The target is a GGDEF domain-containing protein from Oscillospiraceae.

Target sequence, possibly a single domain of the protein: MKSWLHEKAQNAAPDDTAMVLRTDMGGLKAINDTFGHAEGDYGIRTVSNVVQSITSNDEICVRTGGDEFCLIGIGKYADDEPQRRTERFLKTLEAVGRSPDKPYEITASIGWASAPYSENVVSELLKTADERMYENKLMRKKNRI

Starting antibody Fv, with heavy (HC) and light (LC) chains each numbered sequentially: VH: QVQLQESGPGLVKPSETLSLTCTVSGFSVKYQEWHWVRQAPGKGLEWLGVISYGELTAYNTPFTSRLTISVDTSKNQFSLKLSSVTAADTAVYYCARTYNSAIDHWGQGTLVTVSS VL: EIVLTQSPDFQSVTPKEKVTITCRASQSVSFSLHWYQQKPDQSPKLLIKHVSTLQSGIPSRFSGSGSGTDFTLTINSLEAEDAATYYCQQRRRAQLTFGQGTKLEIK

In silico complex, binder last:
């Protein structure tokens, strides 16, 4: 991540946009406790594959924790690009996470942020995206069951 | 282009439930953040609540016991129900969308009067 | 809850003068601070998002500035059509709040 950010900083244009999406898998502890760690690992890989499927060659996808992932892009993005990526992620995860062969659904919490590129903006976007992901996670717990 | 249109009864009796629907065109309701905001006559804007991805809701604290926001993805609509209304709930009600924390689209607003 | 306090509540202004409206947040809202204009019997209209980003179609006499907890909307040369009520809004987290509003009238 740090070396990628250094390379992008050297080549960033004045009108570039930075975009960050953060995700974590929902209910990992419950899946592990009920169905075992092999099923939890399957869930993590499923979320990872979906994040990678929405990541372009000029972007970076990083696993930031056990079940947490981050997509970072710097480039020419339309204003609605972060929302379109979020929609693709959610649609794809819904399709692959609802398997009739599994007694559980694979879900994720998500948050994103974007702003014009500047030095240090990515660290602020990472923080903002994390806070938005965490709020999404809290809303899940509050509305669940 | 994205358009939001409120619909529902303009008159509601005290103690009954105020029910409004927002019809959305240009986006799917499933993947966006949708809000209800109201404005009592001569007063400021008051946020009521939001529904987001996964039908997750958050409500303004005074309304948590009376307010329900829901979505109907088949009709591309989201709805407001506010129970046990009083004259204090008389207001113009707006549906709205946030994008990157800003409200970038507003409905035209619908006046709901609570009166006997 | 993050409370937004606007100042002034009301101002009577001569055309072509500079108008300054302030919005103070009870805690930091980062860049999630936005400004709206509302004319009588109309929906609010987004003027400025993320502190200082002027929206398409909004005259350049409008500008925004500030950071953290203290924010300012400026109208550099007031036009008669700018008579309206102005709101700041934040959504740092799930809760969304508005300032109480600032009404501008033409003298």

Every structure and every effect on binding described here is computed, not measured.

The first design changes HC Ser52 to Leu in CDR-H2, where the serine only grazes target Met139. For this variant, we'd expect binding to be much stronger than the starting antibody's. The leucine packs against Met139, while HC Tyr53 gains contact with target Thr86 and HC Glu55 forms a salt bridge with target Arg140. A larger nonpolar side chain probably suits the methionine and helps seat the loop. This design becomes the incumbent, the best so far and the base for further edits.

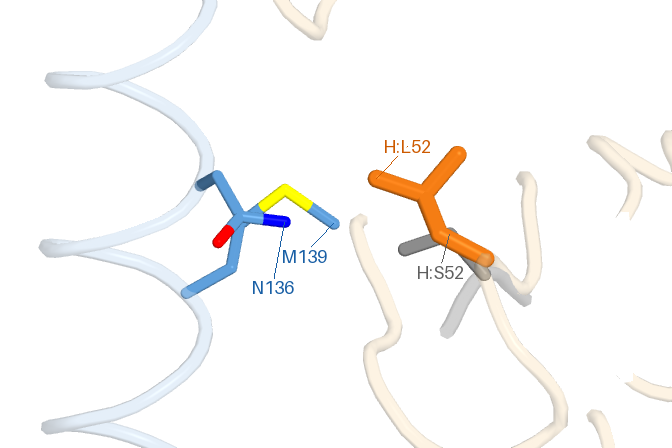
HC Ser52 to Leu beside target Asn136 and Met139, with the old side chain gray, the new one orange and target residues blue. Here and below, any dashes link polar atoms that lie close in one sampled model; the text follows the consensus of the predictions, so the two can differ.

Next comes LC Arg93 to Trp in CDR-L3. The arginine forms a salt bridge with target Glu131 and lies against target Glu135. The variant should bind much less tightly than the incumbent, and is set aside. Tryptophan packs against Glu131 and hydrogen-bonds to it, but a neutral ring is probably a poor substitute for a positive charge beside two acidic residues.

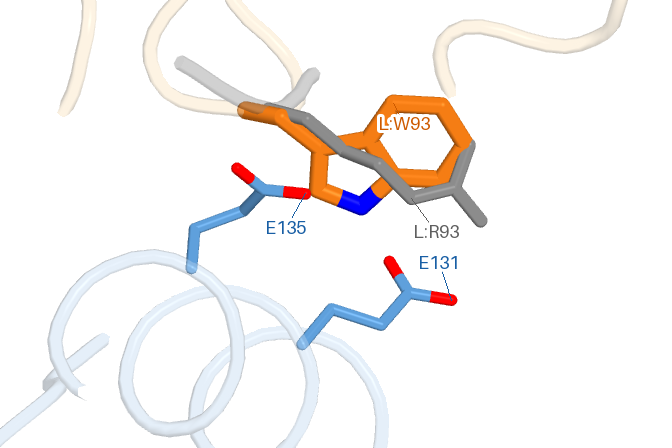
LC Arg93 to Trp, with target Glu131 and Glu135.

One position along, LC Ala94 to Leu enlarges a residue that lightly brushes target Glu135 and Met139. On this prediction, the edit would make binding far weaker, so alanine stays. The model cannot place the antibody reliably, leaving no new contacts to interpret. There may simply be too little room for leucine.

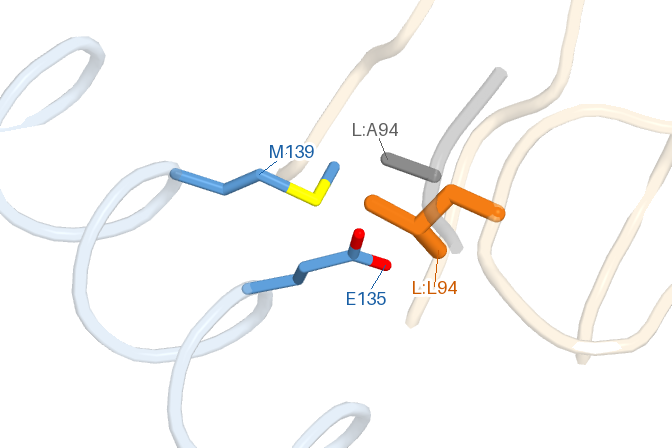
LC Ala94 to Leu, with target Glu135 and Met139.

The next design combines HC Glu55 to Ser with LC Arg91 to Gly. The glutamate pairs with target Arg140, while the binder's arginine has no consistent partner on the target. With both edits, the complex is predicted to form more readily, and both enter the incumbent. HC Ser55 only skims target Asn143, as LC Gly91 does target Arg132. LC Ala94 gains a backbone hydrogen bond to target Glu135, and HC Tyr31 loses one to target Gln83. Removing a bulky cation near Arg132 may let CDR-L3 settle, but neither edit can be credited separately.

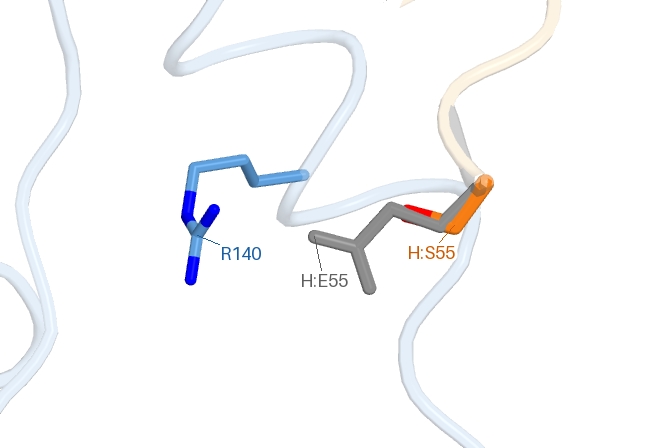
HC Glu55 to Ser, with target Arg140.

In CDR-H3, HC Ser101 to Asn lengthens a side chain that just reaches target Arg132. On a quick computational pass, this seems to hurt binding, and the incumbent stands. Asparagine packs against Arg132, the LC Gly91 backbone bonds to the same residue, and LC Lys49 gains a salt bridge with target Asp79. These added contacts do not explain the decline, though extra bulk here may carry a cost.

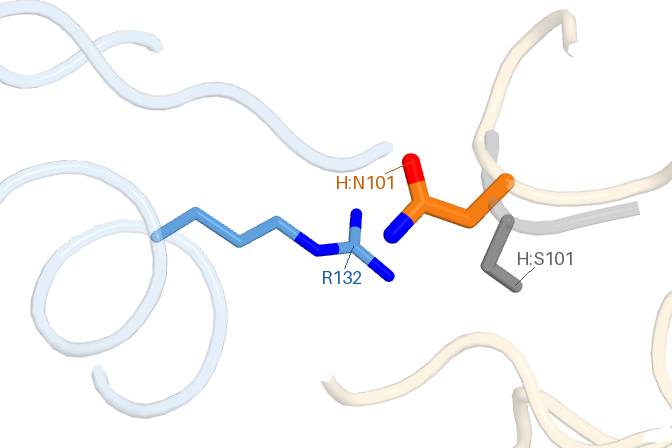
HC Ser101 to Asn, with target Arg132.

LC Phe31 to Leu replaces a CDR-L1 ring that rests on target Leu125 and Thr128. Introducing it lowers the predicted affinity, so phenylalanine is kept. Leucine finds no lasting contact, and HC Asn100 loses a hydrogen bond to target Ser114. Hydrophobicity alone appears insufficient on this patch, which may need the ring's reach and flat face.

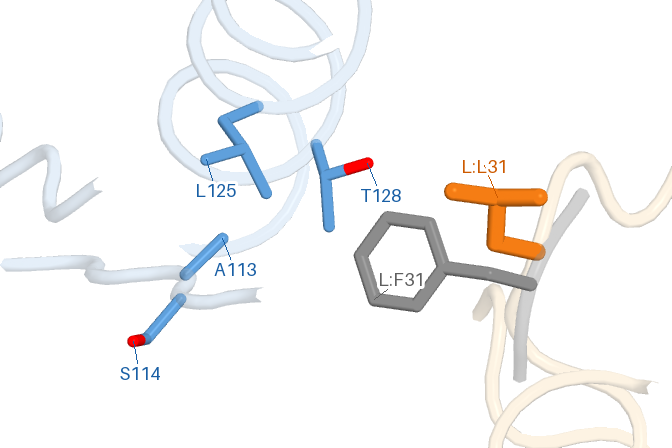
LC Phe31 to Leu, with target Ala113, Ser114, Leu125 and Thr128.

Back in CDR-H2, HC Thr57 to Leu changes a residue that hydrogen-bonds to target Asn143. We'd expect this variant's binding to be far weaker than the incumbent's, and it is dropped. Leucine makes only glancing contact with target Met139, and the antibody shifts. HC Phe27 now meets target Asp80, HC Tyr31 trades target Glu87 and Leu90 for Asp80 and Arg84, and HC Lys30 loses its salt bridge with target Glu94. The threonine hydroxyl, which leucine lacks, probably helps hold the binder in register.

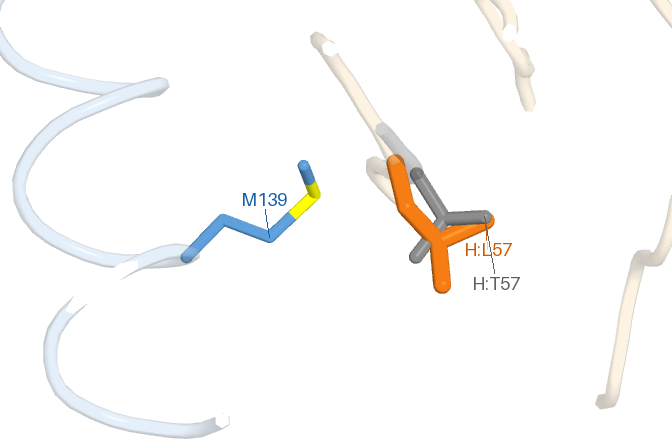
HC Thr57 to Leu near target Met139, with the old binder laid onto the new pose.

HC Tyr31 to Lys alters CDR-H1, where the tyrosine lies across target Glu87, Leu90 and Lys91. The variant should bind far less tightly than the incumbent, so tyrosine remains. No dependable binding geometry emerges. Plausibly, a thin, flexible cation cannot cover the surface the ring does, and it would also bring a like charge toward target Lys91.

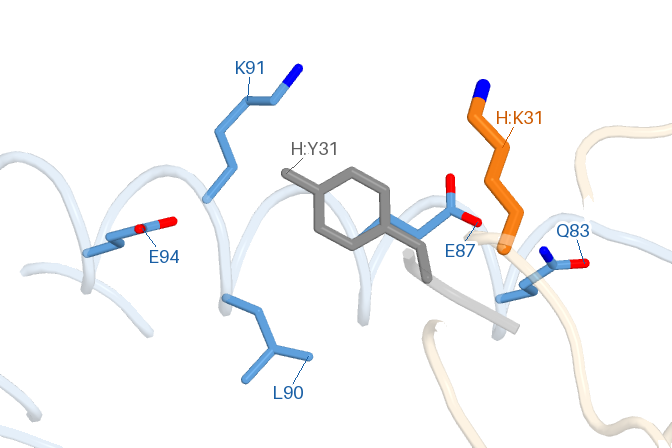
HC Tyr31 to Lys, with target Gln83, Glu87, Leu90, Lys91 and Glu94.

LC Arg93 to His revisits the salt bridge with target Glu131. On this prediction, the edit would weaken binding, and it is not adopted. Histidine loses the bridge and only brushes target Glu135. It is shorter than arginine and mostly uncharged at neutral pH, so, as with tryptophan, the likely cost is the missing positive charge.

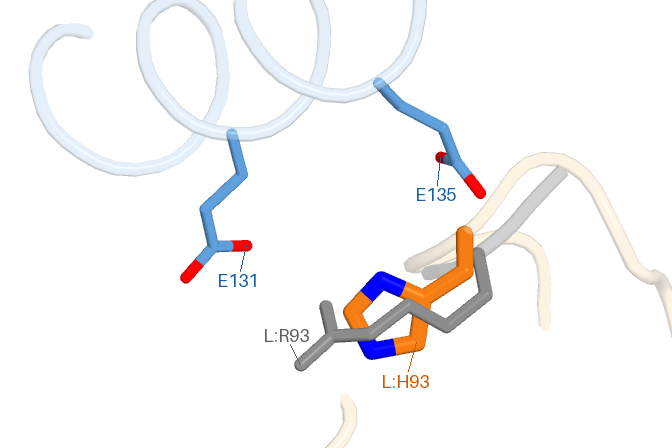
LC Arg93 to His, with target Glu131 and Glu135.

LC Phe31 to Tyr adds a hydroxyl to the ring that sits on target Leu125 and Thr128. With this edit, the complex is expected to form much less readily, leaving the incumbent in place. Tyrosine holds no stable contact, although HC Tyr99 gains packing and a hydrogen bond at target Asp80, and LC Ser32 bonds to target Arg132. The patch may have no room or partner for a polar tip. Taken with leucine, this suggests a close fit to phenylalanine.

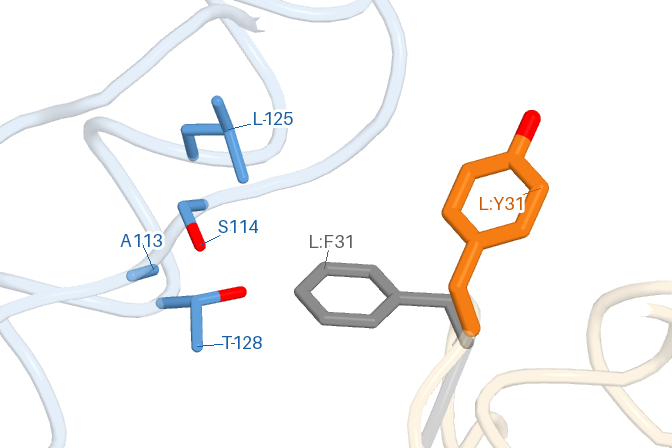
LC Phe31 to Tyr, with target Ala113, Ser114, Leu125 and Thr128.

HC Ser101 to Gly removes the small side chain at the edge of target Arg132. At a glance, the prediction is that this helps binding, and the design becomes the incumbent. Glycine itself still hardly meets Arg132, but three binder backbone hydrogen bonds appear: HC Tyr31 to target Gln83, HC Ser55 to target Asn143, and LC Gly91 to target Arg132. Less bulk or greater backbone freedom may let the loops seat better, which fits the asparagine result.

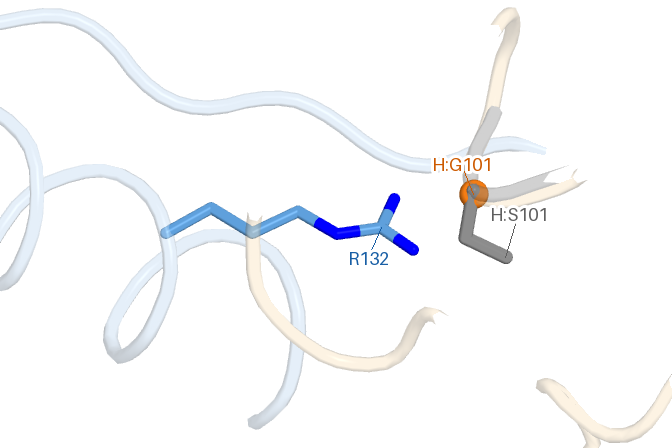
HC Ser101 to Gly, with target Arg132.

HC Thr98 to Val exchanges a hydroxyl for a methyl at a CDR-H3 position with no regular target contact. Introducing it raises the predicted affinity, and valine joins the incumbent. It makes no regular contact either. LC Lys49 gains the salt bridge with target Asp79, while HC Leu52 loses its packing on target Met139, and LC Arg92 loses packing on target Glu131 and a backbone bond to target Arg132. This mixed exchange does not explain the gain, which may come indirectly from loop shape.

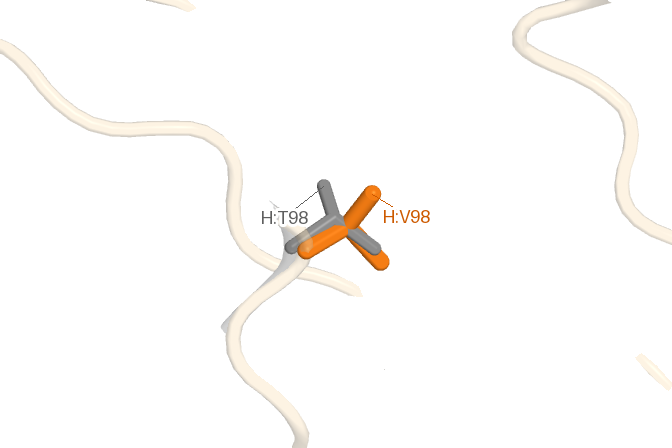
HC Thr98 to Val, with no target residue near enough to draw.

Another design pairs HC Leu52 to Gln with LC Ser30 to Arg. The leucine now only grazes target Asn136 and Met139, and the serine hydrogen-bonds to target Glu124. We'd expect much weaker binding than the incumbent's, so neither edit is kept. The modelled complex is too uncertain to supply contacts. Polarity beside Met139 or crowding near Glu124 could be responsible, and the two cannot be separated.

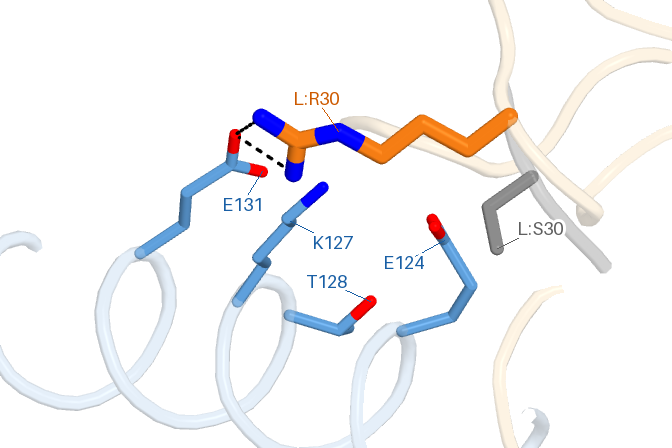
LC Ser30 to Arg, with target Glu124, Lys127, Thr128 and Glu131.

HC Tyr99 to Trp comes together with LC Gly91 to Trp. The tyrosine packs against target Asp79, Gln83 and Trp112 and bonds to the backbones of the first two, while the glycine backbone bonds to target Arg132. This variant should bind much less tightly than the incumbent, and both edits are discarded. HC Trp99 keeps the packing and adds target Asp80, but loses the Gln83 bond. LC Trp91 loses the Arg132 bond, and HC Leu52 regains target Met139. The lost bonds and added bulk may outweigh the extra packing, though either edit could dominate.

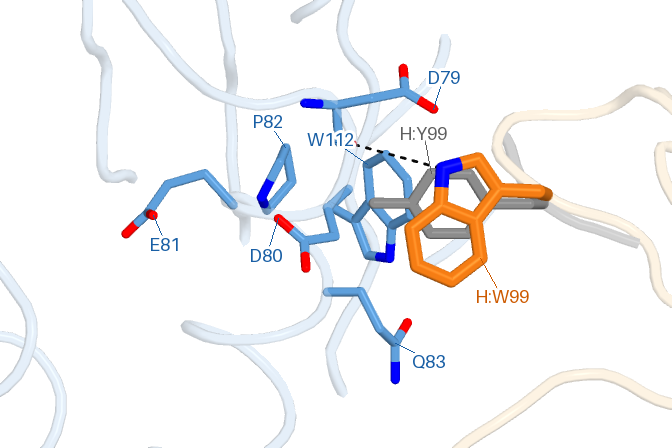
HC Tyr99 to Trp, with target Asp79, Asp80, Glu81, Pro82, Gln83 and Trp112.

LC Phe31 to Thr replaces a ring that by now touches target Ala115, Glu124, Leu125 and Thr128. On this prediction, binding would be weaker, and phenylalanine stays. Threonine makes no persistent contact. HC Tyr99 also loses its packing on target Asp79 and its bond to the target Gln83 backbone, and the LC Lys49 salt bridge breaks. A short polar side chain probably cannot span the patch, with effects that spread across the interface.

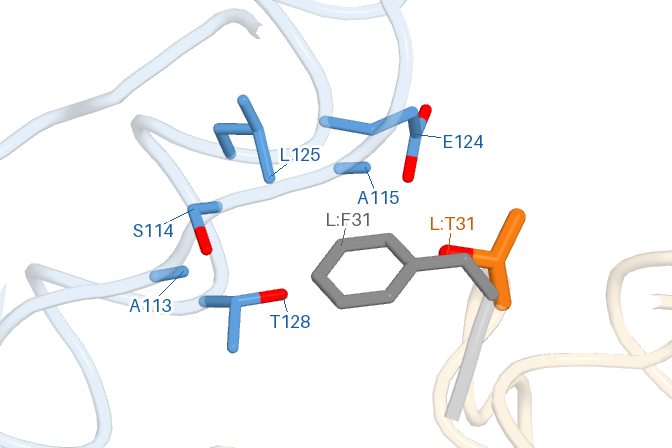
LC Phe31 to Thr, with target Ala113, Ser114, Ala115, Glu124, Leu125 and Thr128.

HC Gly101 to Arg puts a long, charged side chain where glycine just skims target Arg132. With this edit, the complex is predicted to form far less readily, so glycine is retained. The new arginine makes a salt bridge with target Glu135 but presses against the like charge of Arg132. HC Gln32 gains a bond to target Glu87 and HC Leu52 meets target Met139, while HC Ala58 leaves that methionine and HC Ser55 and Tyr99 each lose a hydrogen bond. Repulsion likely compounds the cost of bulk suggested by asparagine.

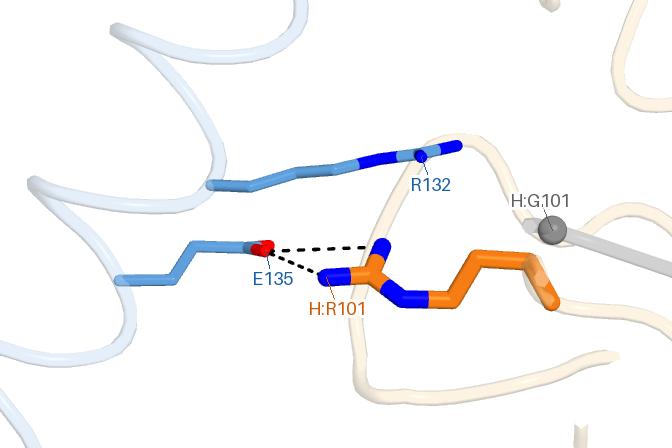
HC Gly101 to Arg, with target Arg132 and Glu135.

HC Tyr31 to Leu swaps aromatic for aliphatic at a residue that covers target Glu87, Leu90 and Lys91 and bonds through its backbone to target Gln83. Introducing it sharply lowers the predicted affinity, and the incumbent holds. Leucine keeps only the Glu87 contact, and LC Lys49 loses its bridge to target Asp79. As with lysine, the likely problem is the loss of a ring broad enough to lie along this helix.

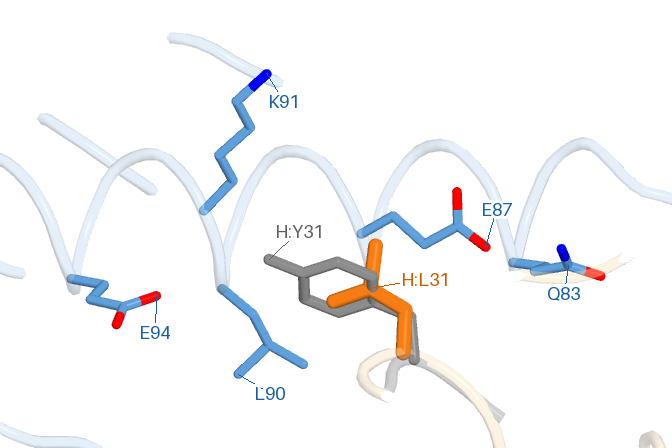
HC Tyr31 to Leu, with target Gln83, Glu87, Leu90, Lys91 and Glu94.

The best design overall carries HC Ser52 to Leu, HC Glu55 to Ser, HC Thr98 to Val, HC Ser101 to Gly and LC Arg91 to Gly. Its interface is modelled with confidence, and it is predicted to bind far more strongly than the starting antibody.

Final sequence: VH: QVQLQESGPGLVKPSETLSLTCTVSGFSVKYQEWHWVRQAPGKGLEWLGVILYGSLTAYNTPFTSRLTISVDTSKNQFSLKLSSVTAADTAVYYCARVYNGAIDHWGQGTLVTVSS VL: EIVLTQSPDFQSVTPKEKVTITCRASQSVSFSLHWYQQKPDQSPKLLIKHVSTLQSGIPSRFSGSGSGTDFTLTINSLEAEDAATYYCQQGRRAQLTFGQGTKLEIK

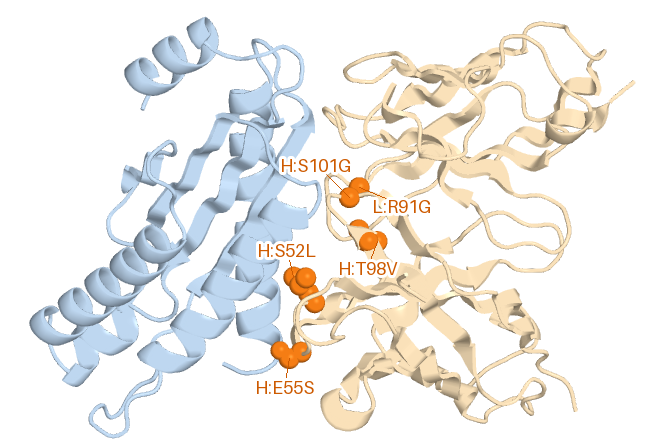
The whole final complex, with the target pale blue, the binder pale orange and side chains that differ from the start as orange spheres.

For this target, the predictions favor a binder built on three aromatic contacts. HC Tyr31 covers target Glu87, Leu90 and Lys91, HC Tyr99 meets target Asp79, Gln83 and Trp112, and LC Phe31 fits the patch around target Leu125 and Thr128. Every replacement tried at either position 31 fares worse, even tyrosine for phenylalanine. The case for HC Tyr99 rests on its contacts and one paired edit.

Around the rings, they favor a hydrogen-bonding threonine at HC 57 for target Asn143, and positive charges facing the target's acids: HC Lys30 at Glu94, LC Lys49 at Asp79 and LC Arg92 at Glu131. Those three pairings are modelled but not probed by edits. Arginine is also preferred at LC 93, although its salt bridge is not among the final contacts.

Near target Arg132, the predictions favor very little side chain, with glycine at HC 101 and, on paired evidence only, at LC 91. They also favor nonpolar leucine at HC 52 and valine at HC 98, though neither ends in firm contact with the target. They argue against bulk or positive charge beside Arg132, leucine in place of LC Ala94, and choosing an edit merely because it adds contacts.